# An antibody Fv against a Jonquetella peptidase M15A domain

The starting design is an antibody Fv that sits against a helix and neighboring loops of its target, the peptidase M15A C-terminal domain-containing protein from Jonquetella. All structures and binding outcomes here come from computation, and none has been measured.

Target sequence: MTLVISDGMSKSAALAVSPACPCCGLDLTAPELDAAVKKLWERVGPLRITSGTRCPSHNRAVGGVPRSRHLRGRAVDVAADSGLLRAICRAAEECGFNQILPYQEKGYVHLGV

Starting design: VH: QVQLQESGPGLVAPSQSLSITCTVSGFSLTSKVVNWVRQPPGKGLEWLGMIFGLGNTAYNSALKSRLSISKDNSKSQVFLKMNSLHTDDTARYYCARNEKWTMGYWGQGTTLTVSS VL: DIVLTQSPASLSASVGETVTITCRASGNIGGRLAWYQQKQGKSPQLLVYYTFMLEDGVPSRFSGSGSGTQYSLKINSLQPEDFGSYYCQHLSGSSTTFGGGTKLEIK

Backbone model:
């Protein structure tokens, strides 16, 4: 469990299935996201997760939209070459992701729950 | 019921190859990860590798050059092959299915003795 | 890759005592640590997952704790059936590693 916000109490085990915000260490990974990422991992193997939780300032810095699911720990960006990227997108539909936004020319897919 | 059962040759000479089969039931190999783990007599657990739903694999880096894991989804079987056997490959070999980012379901294991 | 250093390597204790086994990771593992019990001649059995979650059927005298790089398994009021070997384990997404084990002897 990664607790990056508070020293006082652990409310839930924030499992390190996606990276914390690189600027401040914030990690809001939702249980639903953790479960979906695990199902995806079981099907396709190791995941190159390049982005998870973003704080508001980091989200703006990377060009994220104001209501990005990354702000709530409900999205990951996964990098892959074109063959694996197609397999990830196909498998993600069965894993509980309801937001699947591939950026093939940039080599990643945004996955949200 | 999730079950895993290993079967293998029992005794093999040095320099030969090993093939061990893990037969599974109660789940699909297309959606679950299966691991191979061994334990030499009187020693600890050593992870060998795992196979994912798509059939891609990951291996213990120290043993990677000698290991091959494959599967047959339709027969519910996972295969461990190991080349160039040494006497220190003598161990009990287990297959185990991942659960909760851990190995929640284990076979009973099968013993391999490598001896001339 | 993550290396797990488990201590002590062996431990003797009497029935009714409380013991603690530690597992130190070479880097932050984010609470993805499991504990297994292995009785002689048997397959390993999962005791604890996610650092502190007890697997179904595991007695409440077992508890796990830790964060970052330091983790522990505590066994309160040891029973005769608790002797055996204990292993910690971490899965990194691309590899798995076990600690070296702790042999618990009841005396």
């Amino acid at each position: 469990m990664t607790l990056v916000i508070s020293d006082g109490m652990s409310k839930s085990a924030a499992l390190a299935v996606s990276p914390a915000c690189p600027c401040c260490g914030l990690d809001l990974t939702a249980p639903e996201l953790d479960a979906a990422v695990k199902k995806l991992w079981e099907r396709v193997g190791p995941l190159r997760i390049t982005s998870g939780t973003r704080c508001p300032s980091h989200n703006r810095a990377v060009g994220g939209v104001p209501r990005s699911r990354h702000l709530r720990g409900r999205a990951v960006d996964v990098a892959a070459d074109s063959g694996l990227l197609r397999a990830i997108c196909r498998a993600a539909e069965e894993c509980g992701f309801n937001q699947i936004l591939p950026y093939q020319e940039k080599g990643y897919v945004h996955l949200g729950v | 019921q999730v079950q895993l059962q290993e079967s293998g040759p029992g005794l093999v000479a040095p320099s030969q190859s090993l093939s061990i089969t893990c037969t599974v039931s109660g789940f699909s190999l297309t959606s679950k990860v299966v691991n191979w783990v061994r334990q030499p007599p009187g020693k600890g657990l050593e992870w060998l590798g795992m196979i994912f739903g798509l059939g891609n694999t990951a291996y213990n880096s120290a043993l990677k050059s000698r290991l091959s894991i494959s599967k047959d989804n339709s027969k519910s079987q996972v295969f461990l092959k190991m080349n160039s056997l040494h006497t220190d490959d003598t161990a009990r070999y287990y297959c185990a299915r991942n659960e909760k980012w851990t190995m929640g379901y284990w076979g009973q294991g099968t013993t391999l003795t490598v001896s001339s | 890759d993550i290396v797990l250093t488990q201590s002590p390597a062996s431990l003797s204790a009497s029935v009714g005592e409380t013991v603690t086994i530690t597992c130190r990771a070479s880097g932050n593992i984010g609470g993805r640590l499991a504990w297994y019990q292995q009785k002689q001649g048997k397959s390993p059995q999962l005791l604890v997952y996610y650092t502190f979650m007890l697997e179904d059927g595991v007695p409440s005298r077992f508890s796990g704790s830790g964060s970052g790089t330091q983790y522990s398994l505590k066994i309160n009021s040891l029973q005769p059936e608790d002797f055996g070997s204990y292993y910690c384990q971490h899965l990194s997404g691309s590899s798995t590693t076990f600690g070296g084990g702790t042999k618990l002897e009841i005396k």

Numbering is sequential along each chain. HC and LC mark the antibody's heavy and light chains, and residues without a chain label belong to the target.

The helix presents W41 to HC V33, M50, F52, N98 and W101 and to LC L91 and G93. CDR-H2 hydrogen-bonds to the backbone from E42 to V44, and HC K32 forms a salt bridge with E42. The light chain also reaches L15, A16 and P46 in the loops. Each candidate is compared with the working design, the best one so far, which at first is the starting design.

## The light-chain loops

LC G93T, in CDR-L3, is predicted to be harmless but no improvement. Threonine keeps the backbone hydrogen bond to W41 and adds packing against it. As the pose shifts, LC Y50 reaches A14, while LC L91 loses W41 and LC S94 loses P46. The gains and losses may cancel, and glycine stays.

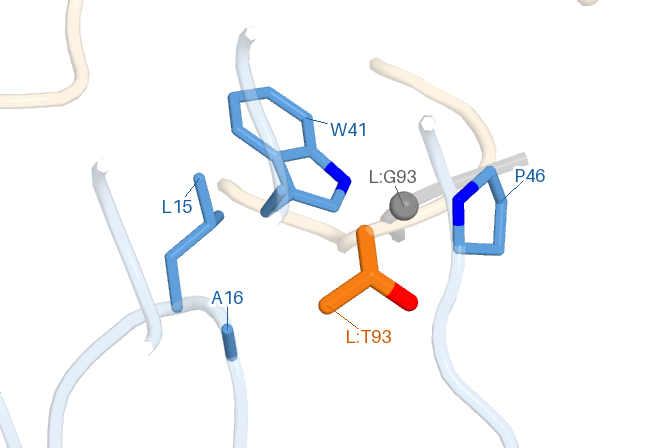
LC G93T with target L15, A16, W41 and P46, showing the old side chain in gray, the new one in orange and the target's residues in blue. Only one of the repeated predictions is pictured each time, with dashes for its possible hydrogen bonds; the description keeps to bonds found in a majority of the models.

LC G93F scores about level with the working design. The ring lies against V17, W41 and P46 and the backbone hydrogen bond survives, though LC S94 again loses P46. The position evidently has room for a side chain, but neither one earns a place.

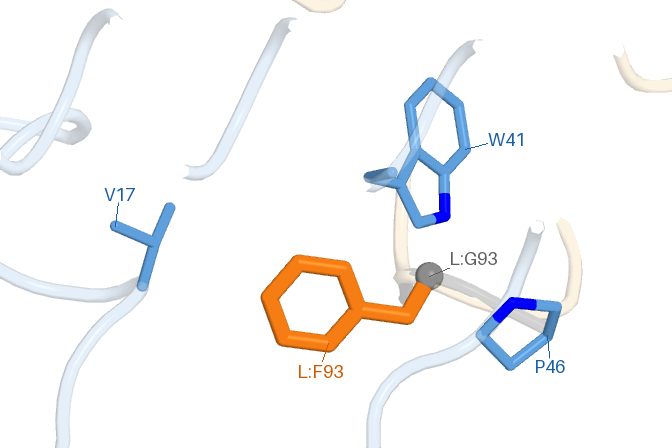
LC G93F with target V17, W41 and P46.

LC R32E, in CDR-L1, is favored by the calculation and enters the working design. Arginine hydrogen-bonded to the A16 backbone, whereas glutamate only grazes K38. The pose moves, parting HC N98 from W41 and LC Y50 from L15. The contacts alone do not explain the gain, but a negative charge plausibly suits the neighborhood of K38 better than a positive one.

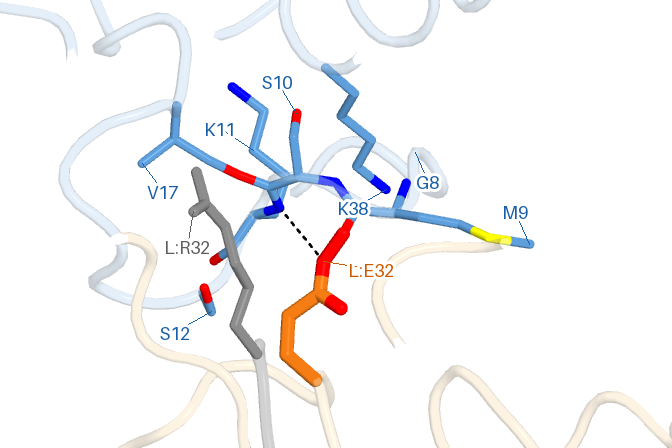
LC R32E with target G8 through S12, V17 and K38.

## The floor and edge of the binding site

With HC V33L, in CDR-H1, predicted affinity is much lower. Leucine contacts W41 and E42 just as valine does, but the pose changes, bringing HC W101 onto target L3 and LC Y50 onto L15. The longer side chain probably fits poorly against the helix and displaces it, so valine is retained.

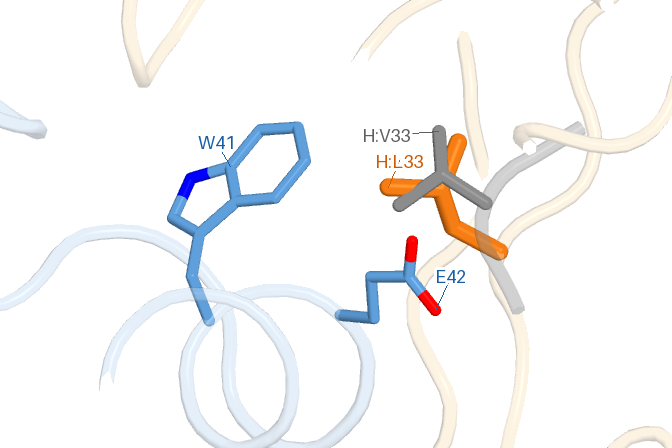
HC V33L with target W41 and E42.

HC N98T, in CDR-H3, is inferior by the score and is set aside. Asparagine now makes only faint contact with W41 and E42, and threonine keeps just the touch on W41. So small a change hardly explains the result. Asparagine may help shape the loop that carries HC W101.

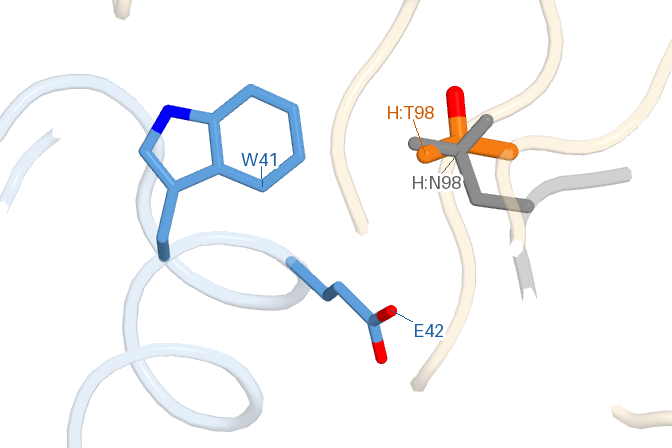
HC N98T with target W41 and E42.

The calculation is essentially indifferent to LC G30L, in CDR-L1. Glycine brushes S12, and leucine finds no lasting partner on the target. A hydrophobic side chain presumably has little to offer where it cannot be buried, and the working design is unchanged.

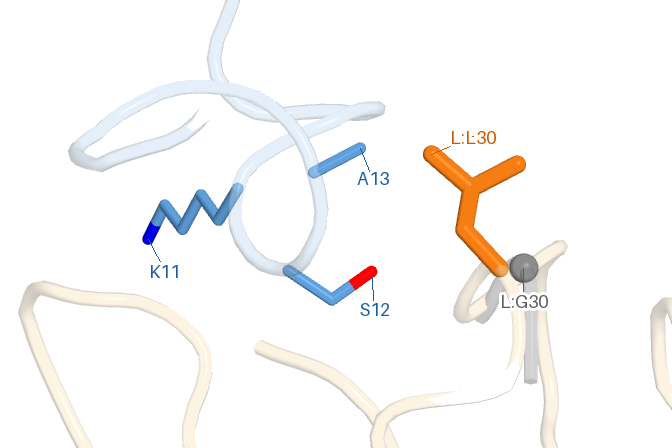
LC G30L with target K11, S12 and A13.

## The end of the helix and the nearby loops

HC L54N, in CDR-H2, scores below the working design and is dropped. Asparagine keeps the backbone hydrogen bond to R43 and the packing on V44, and it adds contact with R43 and a hydrogen bond to the V44 backbone. In the shifted pose, HC W101 and LC L91 also gain contacts, but HC G53 loses its backbone bond to R43. That bond and leucine's nonpolar surface may be worth more than all the additions.

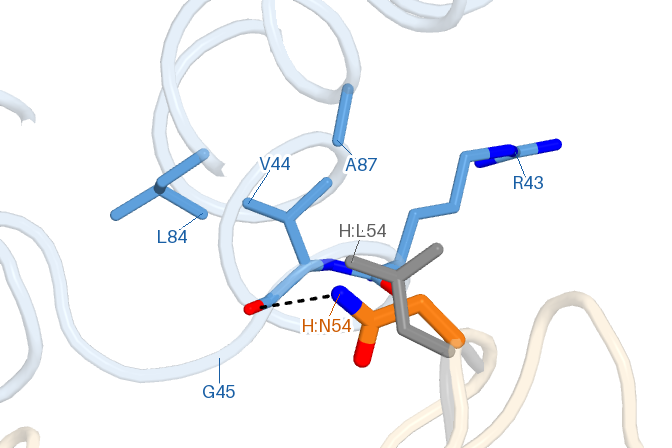
HC L54N with target R43, V44, G45, L84 and A87.

HC G53L is predicted to be very harmful. Glycine hydrogen-bonds, backbone to backbone, with E42 and R43. With leucine, the complex cannot be modelled reliably, so there are no new contacts to interpret. Such a close approach probably leaves no room for a bulky side chain, and glycine remains.

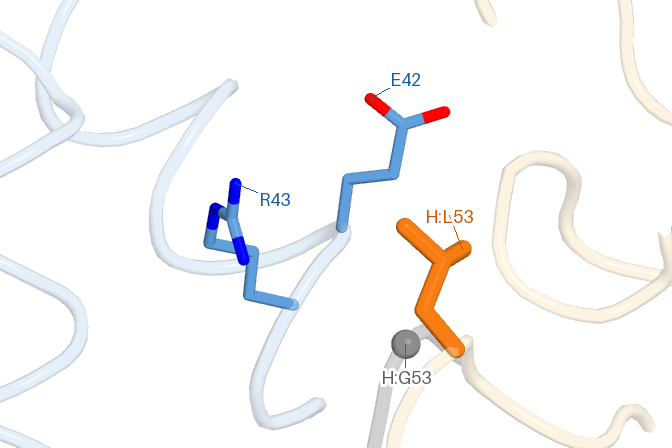
HC G53L with target E42 and R43.

LC S94L, in CDR-L3, is superior by the score. Serine scarcely reaches P46, while leucine packs against both P46 and L15, and the pose adjusts to bring HC W101 onto A16. Leucine likely succeeds by joining nonpolar surfaces on separate target loops. The working design now carries LC R32E/S94L.

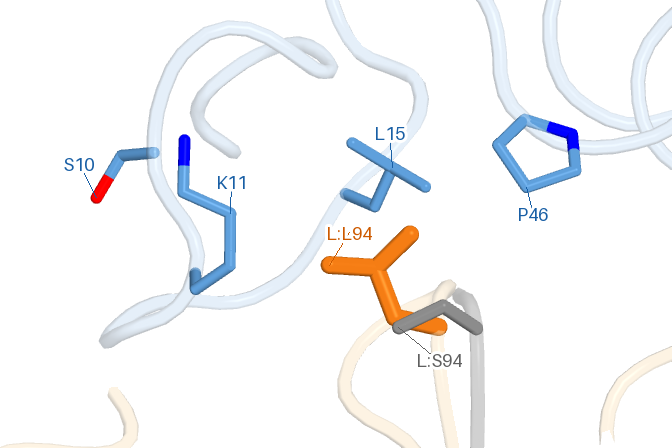
LC S94L with target S10, K11, L15 and P46.

## The charged rim and the surroundings of W41

HC S31K, in CDR-H1, is predicted to be helpful and is carried forward. Serine only skims E42 and R43, whereas lysine packs along R43 despite their like charges. With the shift in pose, HC K32 regains its salt bridge to E42, which had lapsed, and LC E32 comes close to the similarly charged D34. The packing and the restored salt bridge may outweigh these repulsions.

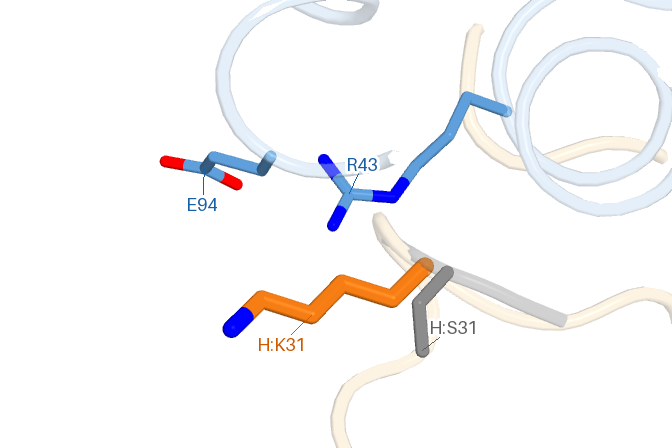
HC S31K with target R43 and E94.

HC F52Y, in CDR-H2, is strongly disfavored by the calculation. Phenylalanine spans W41, E42, G45 and P46, but tyrosine holds only G45 and P46. HC V33 and M50 also lose W41, and HC W101 loses A16, although it gains E42 and LC L94 gains W41. The added hydroxyl seems not to fit this snug site, and phenylalanine is kept.

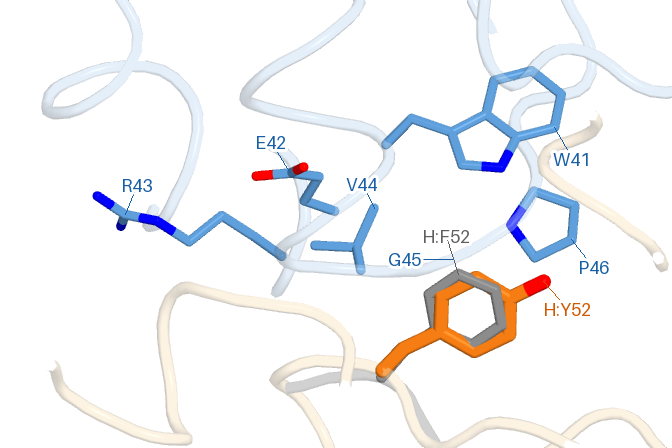
HC F52Y with target W41 through P46.

HC M50V, also in CDR-H2, scores far below the working design and is discarded. Methionine packs on W41, while the shorter valine makes no consistent contact and probably leaves a gap beside the indole ring. The effects spread: HC F52 loses E42, and LC E32 loses both its proximity to D34 and the salt bridge it has by now formed with K38.

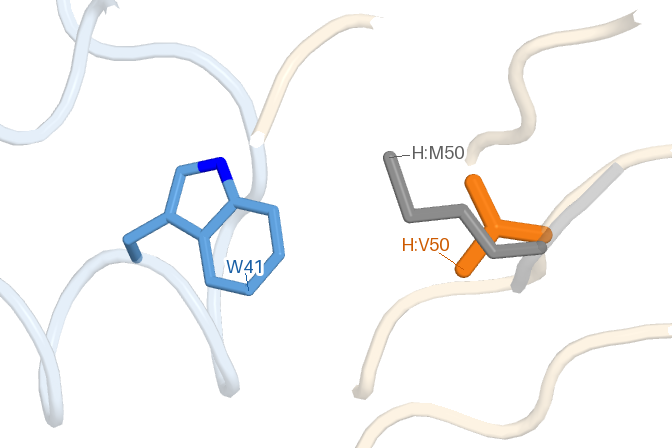
HC M50V with target W41.

For LC L91I, in CDR-L3, predicted affinity is lower, so leucine stays. Both isomers pack on W41, but the pose shifts and LC E32 moves away from D34. These contacts give no clear reason for the decline. Isoleucine branches closer to the backbone and may match the tryptophan less well.

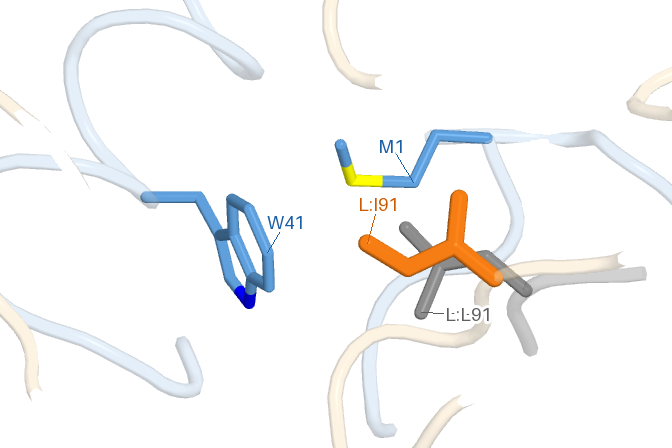
LC L91I with target M1 and W41.

## Polar contacts along the helix

LC E32R, which restores the original residue, is markedly inferior by the score. Glutamate forms a salt bridge with K38 while lying near D34. Arginine instead pairs with D34, hydrogen-bonds to the A16 backbone and packs on V17. The pose shifts, returning HC N98 to W41 but placing HC K32 near the like-charged K38. Glutamate is retained, and the exchanges in both directions suggest that complementing K38 matters more than complementing D34.

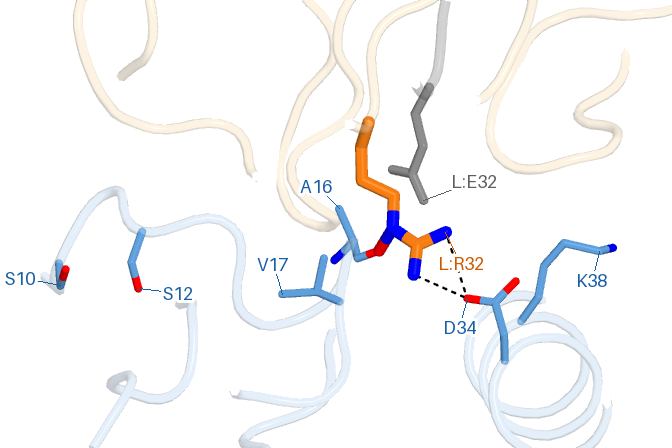
LC E32R with target S10, S12, A16, V17, D34 and K38.

HC N56V, in CDR-H2, is predicted to be harmful and is not adopted. Asparagine hydrogen-bonds to the V44 backbone, which a valine side chain cannot do. Valine only lightly touches V44 and P46, and new packing of HC L54 on R43 apparently fails to make up for the lost bond.

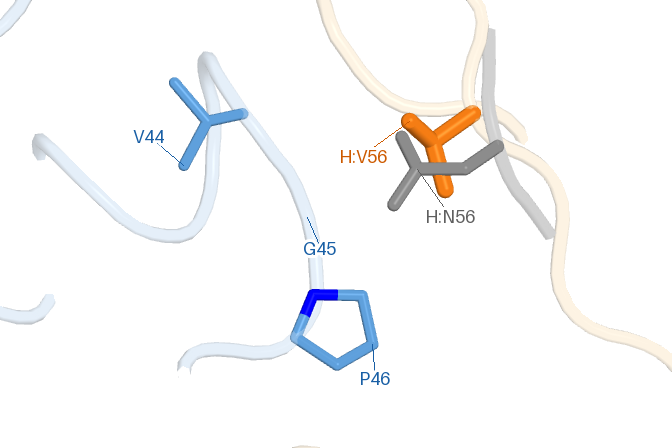
HC N56V with target V44, G45 and P46.

## What the target wants

The best design carries HC S31K and LC R32E/S94L. It scores far above the starting design, and its interface is predicted with confidence.

Final design: VH: QVQLQESGPGLVAPSQSLSITCTVSGFSLTKKVVNWVRQPPGKGLEWLGMIFGLGNTAYNSALKSRLSISKDNSKSQVFLKMNSLHTDDTARYYCARNEKWTMGYWGQGTTLTVSS VL: DIVLTQSPASLSASVGETVTITCRASGNIGGELAWYQQKQGKSPQLLVYYTFMLEDGVPSRFSGSGSGTQYSLKINSLQPEDFGSYYCQHLSGLSTTFGGGTKLEIK

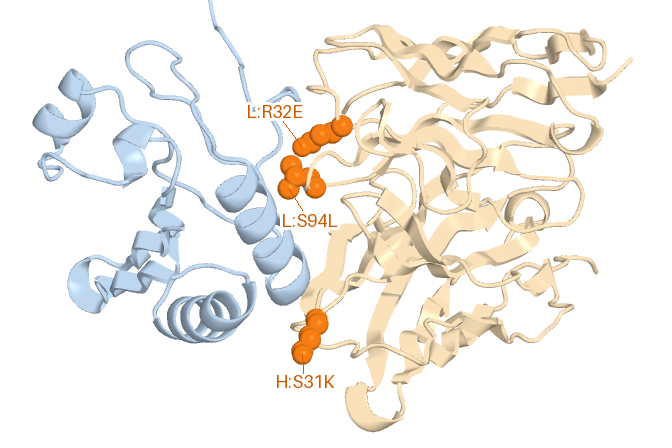
The whole final complex, with the target in pale blue, the binder in pale orange and the side chains that differ from the start as orange spheres.

The predictions favor a closely fitted nonpolar pocket for W41, built from compact HC V33, long and flexible HC M50, aromatic HC F52 and LC L91. HC W101 also lines it, though that residue was never varied. Even conservative changes in length, branching or polarity are disfavored here, as is threonine at the adjacent HC N98.

At the end of the helix, the calculation favors backbone hydrogen bonding, with glycine at HC 53, leucine at HC 54 and asparagine at HC 56. Around the rim, it favors glutamate at LC 32 facing K38, leucine at LC 94 between L15 and P46, and lysine at HC 31 along R43, with HC K32 paired to E42.

The changes to avoid are bulk at HC 53, arginine at LC 32 and reshaping of the W41 pocket. Larger side chains at LC 30 and LC 93 are tolerated but bring no predicted benefit, so added contact is useful only where it suits the fit of the whole interface.